Scientist: The target is a DUF6933 domain-containing protein from Rickettsia: MPQFRLTAKIAKALKVLELKNPNNCTKLYDDWYLDVTRISRKKVFIFMHIHSKIAFAIPSYEIGGINSLFECFALLLRDCLNSLGYEEIAEQAYDYFCCHISQINFVKTNDKSTLRYVSNFILQLDIAYKKLNDISQYICDNVSEDWLDHFIKYRDQSNAYTTPRKLLKKLLP

The starting minibinder is: MKLSKEFYEKFGKDFLDFAKRMAGIPVEMGKMNKKDFLEFVDEHQEDLFEGFAQRVIKHSKDPKAVAELKEMLAQ

Folding the sequences together gives this model.
Amino acid sequence: MPQFRLTAKIAKALKVLELKNPNNCTKLYDDWYLDVTRISRKKVFIFMHIHSKIAFAIPSYEIGGINSLFECFALLLRDCLNSLGYEEIAEQAYDYFCCHISQINFVKTNDKSTLRYVSNFILQLDIAYKKLNDISQYICDNVSEDWLDHFIKYRDQSNAYTTPRKLLKKLLP
Amino acid sequence: MKLSKEFYEKFGKDFLDFAKRMAGIPVEMGKMNKKDFLEFVDEHQEDLFEGFAQRVIKHSKDPKAVAELKEMLAQ
Repeated sequence: MPQFRLTAKIAKALKVLELKNPNNCTKLYDDWYLDVTRISRKKVFIFMHIHSKIAFAIPSYEIGGINSLFECFALLLRDCLNSLGYEEIAEQAYDYFCCHISQINFVKTNDKSTLRYVSNFILQLDIAYKKLNDISQYICDNVSEDWLDHFIKYRDQSNAYTTPRKLLKKLLP
Repeated sequence: MKLSKEFYEKFGKDFLDFAKRMAGIPVEMGKMNKKDFLEFVDEHQEDLFEGFAQRVIKHSKDPKAVAELKEMLAQ
């Protein structure tokens, strides 16, 4: 069952009536933070993978409804995994999210550190918008691709820098 | 891994511009002087090269550049 973590504010915006407690997901490509923000008065949906911090953005004017939102997310995830050489996992992830689109588990967020990474990703979208005066799906995809290789602090004893690409590779041997 | 002089002659401007974007998050890294930035690039050269090469392979219309970077990634 696909798991998406929401704040109470975002749950209200998506008309999700009840948030459950998060479960430990069995799929390596599952467990996503879902946010909505505004960039120049346009709604942009933000997806960030809890464990790898890979991220996608989908402008609301590019979608036809909530099912189309999650279908678009599944396509972006498949494209990302294909580009990294994980073709079999890419198809498995696509099928998983599309086959269960009506059975999504919306859960409470309990991870304040993920909010910091989401804020940094949103900052990159804002920088791209200010430079290009555009926040199309094409621009969002370019920002997501750059984000794969952005150095982030991983919370371990060393406080060593890592990237979402490296974190994903550790998950997907 | 050390990137060659030939690599820097062909790709160096684009590679270092890429590295600057990747180091701009977090804010502390975006305040690096030139010496500290070059040390950061040297320390993280393998990860920076992988990200750069994957981006060129996906987007470039230059088949010779794509083939060269694919070969380098396979090493």

All structures and binding effects here come from computation rather than measurement.

If the binder acquires R21Q and L48A, which way does binding move?

Colleague: Sharply downward, the predictions say. Binder R21 forms a salt bridge with target D146, and L48 rests against target F151. Glutamine lacks the charge and alanine the reach, so either could explain why no reliable complex emerges.

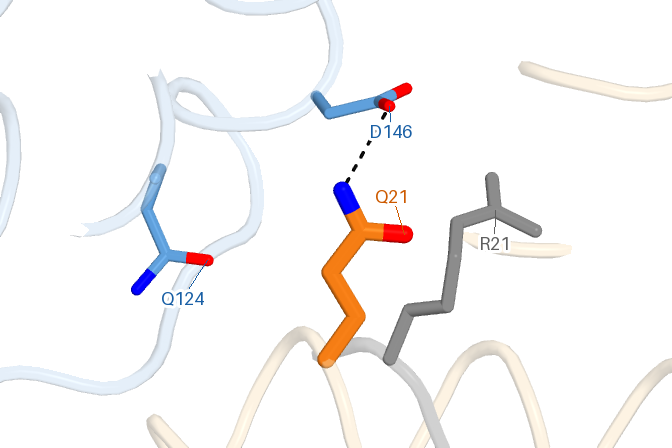
R21Q near target Q124 and D146, with the old side chain gray, the new one orange and target residues blue. Only one of the repeated predictions is pictured each time, with dashes for its possible hydrogen bonds; some don't hold up in repeat predictions, and the text doesn't count them.

Scientist: Would M29E with L48G hurt binding?

Colleague: Yes, it's predicted to hurt badly, leaving the binder's placement uncertain. Binder M29 loses a nonpolar side chain beside target Y161, while glycine removes L48's contact with F151 and may loosen the second helix. Both variants so far shrink L48, but neither isolates it.

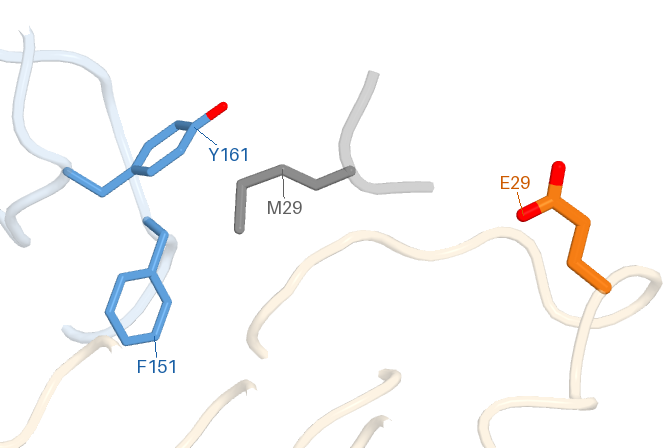
M29E, overlaid on the earlier design's pose, with target F151 and Y161.

Scientist: What does R55E do to target engagement?

Colleague: It probably weakens it greatly. Binder R55 pairs with the target's acidic E145 and D146. Reversing its charge presumably turns attraction into repulsion, and no convincing pose remains.

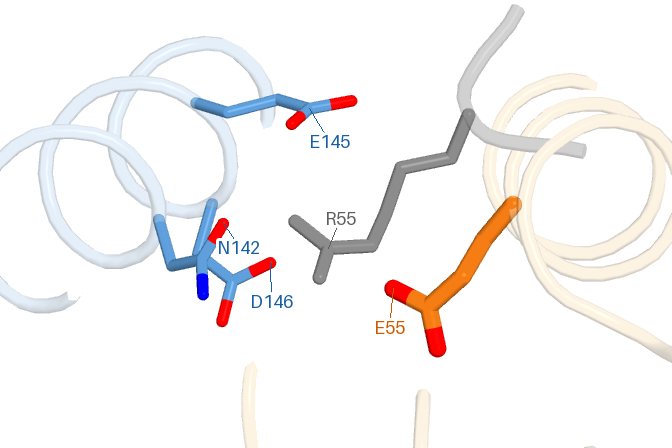
R55E with target N142, E145 and D146.

Scientist: Were the binder to carry G24Q and K58N, how would it fare?

Colleague: Likely better than the starting design, so this variant becomes the baseline. Binder G24 has no steady contact, whereas glutamine reaches target Q124 with a hydrogen bond. Position 58 trades a salt bridge with target D79 for a hydrogen bond to E145, and binder F40 gains contact with Y161. Either mutation could be responsible.

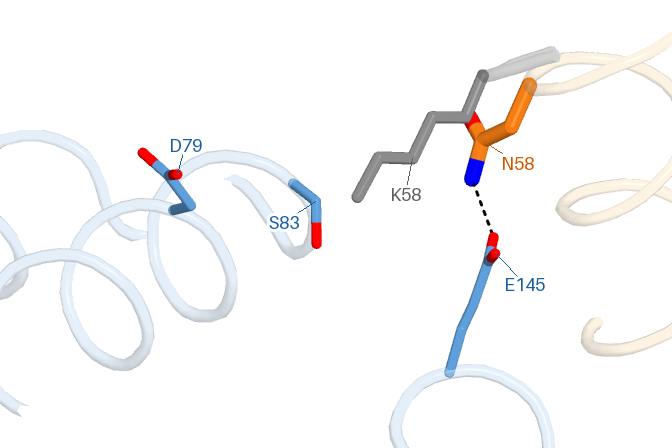
K58N with target D79, S83 and E145.

Scientist: Would skipping M22K with E50T mean missing a better binder?

Colleague: No, predicted binding declines. Binder M22 nestles among target D146, D149, H150 and F151, and its backbone hydrogen-bonds to F151's. Lysine gains a salt bridge and a hydrogen bond with D146, but loses H150 and the bond to F151. Threonine at 50 gives up a salt bridge with target K169 and only grazes R165. Together, the losses seem to outweigh the gains.

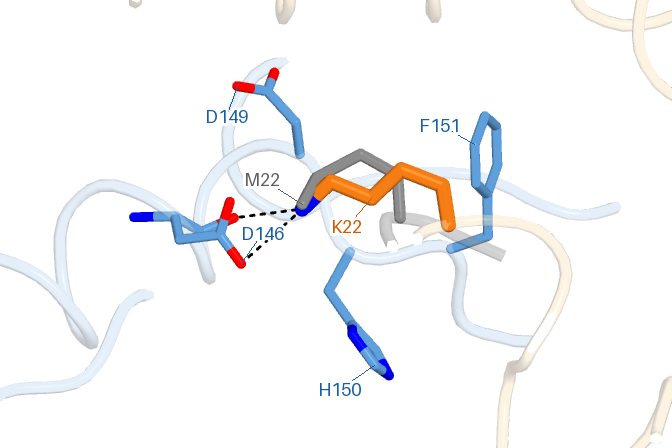
M22K with target D146, D149, H150 and F151.

Scientist: Is P26Y expected to enhance or reduce affinity?

Colleague: It's expected to reduce it. Binder P26 sits against the ring of target Y161, while tyrosine finds no lasting partner. Compact proline may simply fit there better.

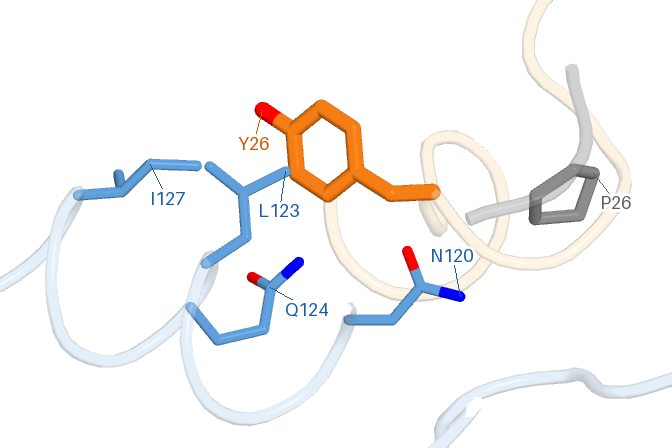
P26Y, with the old binder overlaid on the new pose, and target N120, L123, Q124 and I127.

Scientist: Suppose the baseline acquires R21Y. Where does binding go?

Colleague: Downward, most likely. Tyrosine hydrogen-bonds to target D146 and touches H150, but cannot replace arginine's salt bridge. Binder R55 also loses its bridge to E145. Charge appears to matter more here than added contact.

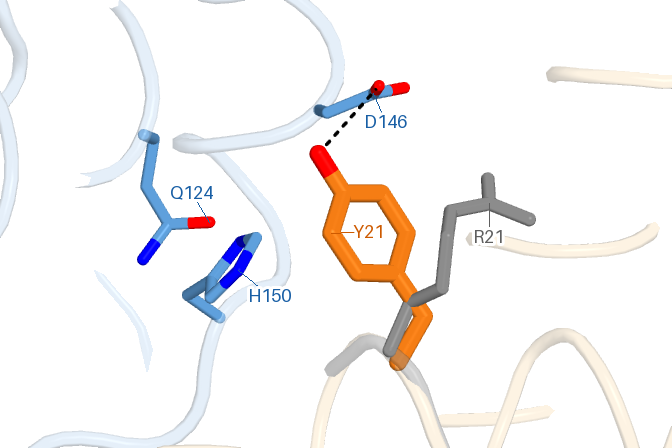
R21Y with target Q124, D146 and H150.

Scientist: Would F18V harm the binder's grip?

Colleague: Yes, the predicted harm is large. Binder F18 lies against target D149, which valine no longer steadily reaches. Nearby M22 loses D146 and H150 too, suggesting that the ring helps seat this stretch of the first helix.

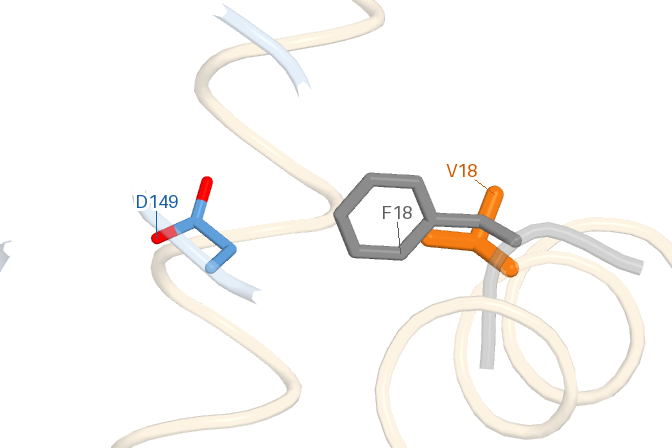
F18V with target D149.

Scientist: What would you predict for Q24Y?

Colleague: Probably stronger engagement, and this becomes the baseline. The hydrogen bond to target Q124 goes, but tyrosine lies against the target's hydrophobic L123 and I127. Binder I25 also gains I152 while losing W147. Covering that nonpolar patch seems worth more than the polar bond.

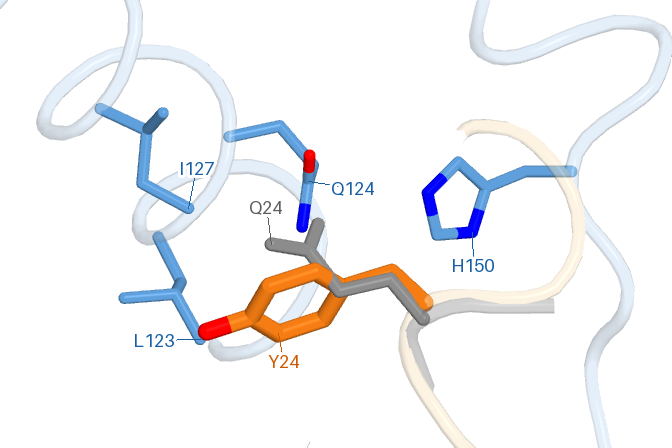
Q24Y with target L123, Q124, I127 and H150.

Scientist: How would a variant with M22K and Y24G compare?

Colleague: Likely much worse than the baseline. Lysine again pairs with target D146 at the expense of H150 and the backbone bond to F151, while glycine abandons L123 and I127. Binder I25 and F40 lose contacts as well. This fits the value of Y24, though lysine's share is unclear.

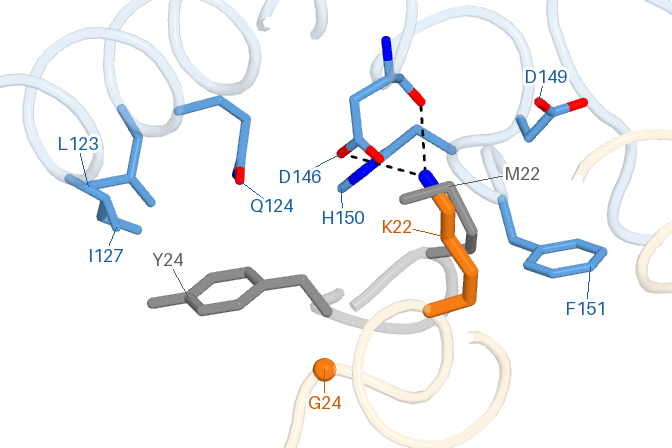
M22K and Y24G with target L123, Q124, I127, D146, D149, H150 and F151.

Scientist: I'm tempted to pass over I25Y with G51D. Would I miss an improvement?

Colleague: No, modelled binding falls steeply, with no dependable pose. Binder I25 fits against target N120 and I152, where tyrosine may be too bulky. G51 just brushes target D149 and R165, so aspartate could crowd them or repel D149. Either might be the cause.

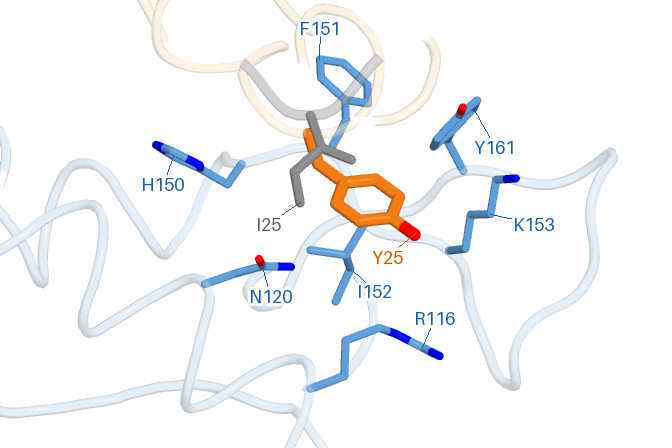
I25Y with target R116, N120, H150, F151, I152, K153 and Y161.

Scientist: Should M22L with Q54L raise or lower affinity?

Colleague: It's expected to lower it considerably. Leucine at 22 keeps only target D149, and the backbone bond to F151 disappears. Position 54 hardly meets the target before or after. That points toward position 22, where branched leucine may fit less well than flexible methionine, though the mutations aren't separated.

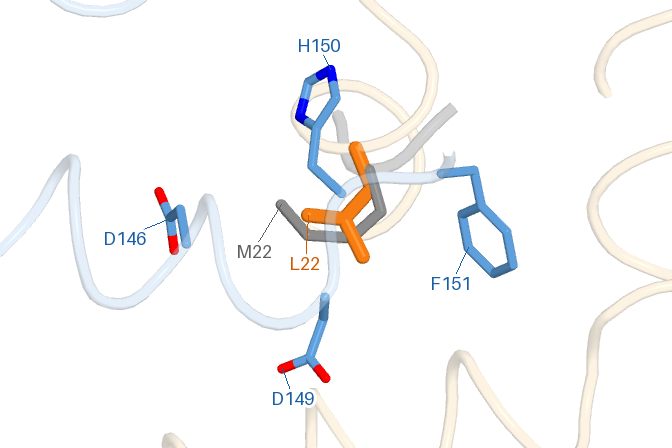
M22L with target D146, D149, H150 and F151.

Scientist: With E50R, which direction does binding take?

Colleague: Downward, by prediction. Binder E50 leans on target R165 and pairs with K169. Arginine holds neither contact, plausibly because it brings positive charge to an already positive patch.

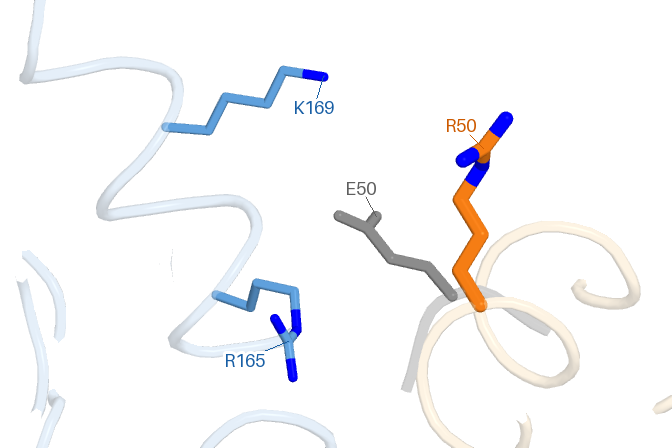
E50R with target R165 and K169.

Scientist: Would D47T with R55L hurt?

Colleague: Yes, severely in the predictions, which no longer settle on a trustworthy complex. Binder D47 forms a salt bridge with target K166, and R55 with E145 and D146. Both replacements are uncharged, so either loss could matter.

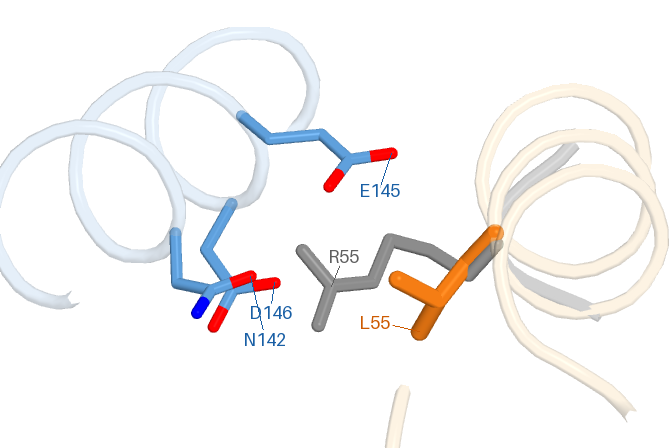
R55L, overlaid on the earlier design's pose, with target N142, E145 and D146.

Scientist: What follows from F40K?

Colleague: Probably far weaker engagement. Binder F40 contacts the rings of target F151 and Y161, while lysine merely skims Y161. Binder M22 also loses its packing against F151, and Y24 against L123. A charge seems to disrupt this aromatic cluster, with effects reaching the first helix.

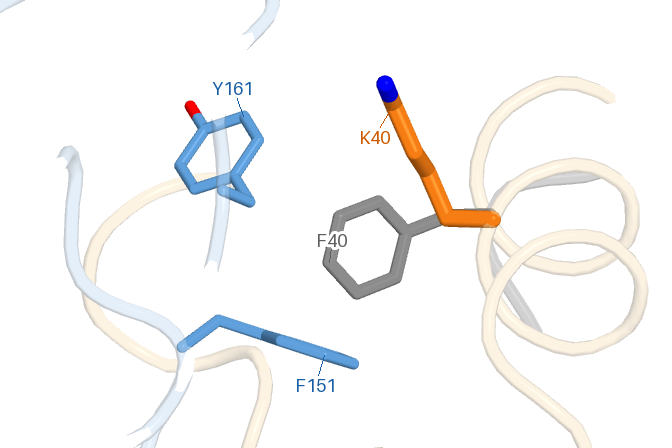
F40K with target F151 and Y161.

Scientist: Which design comes out best overall?

Colleague: The one carrying G24Y and K58N relative to the start. It is predicted to bind far better, with a confidently modelled interface: MKLSKEFYEKFGKDFLDFAKRMAYIPVEMGKMNKKDFLEFVDEHQEDLFEGFAQRVINHSKDPKAVAELKEMLAQ

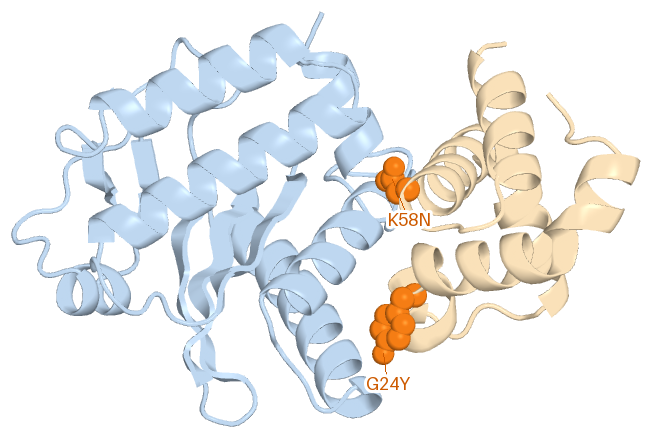
The final complex, target pale blue and binder pale orange, with side chains that differ from the start as orange spheres.

Scientist: So what does this target want from a binder?

Colleague: The predictions favor a nonpolar center flanked by complementary charges. Binder M22, F40, H44 and L48 surround target F151, with M22 adding a backbone hydrogen bond. They also favor a large ring at 18 against target D149, compact proline at 26 against Y161, and tyrosine at 24 over L123 and I127. Binder I25 covers N120 and I152, though it, like M22 and L48, never changes alone.

Around that center, positive R21 and R55 suit the target's acidic patch at E145 and D146, with binder N58 and H59 hydrogen-bonding to E145. Negative D47 and E50 suit the target's basic R165, K166 and K169. The predictions argue against reversing or removing these charges, shrinking the nonpolar anchors, enlarging P26, or putting a charge into the aromatic cluster.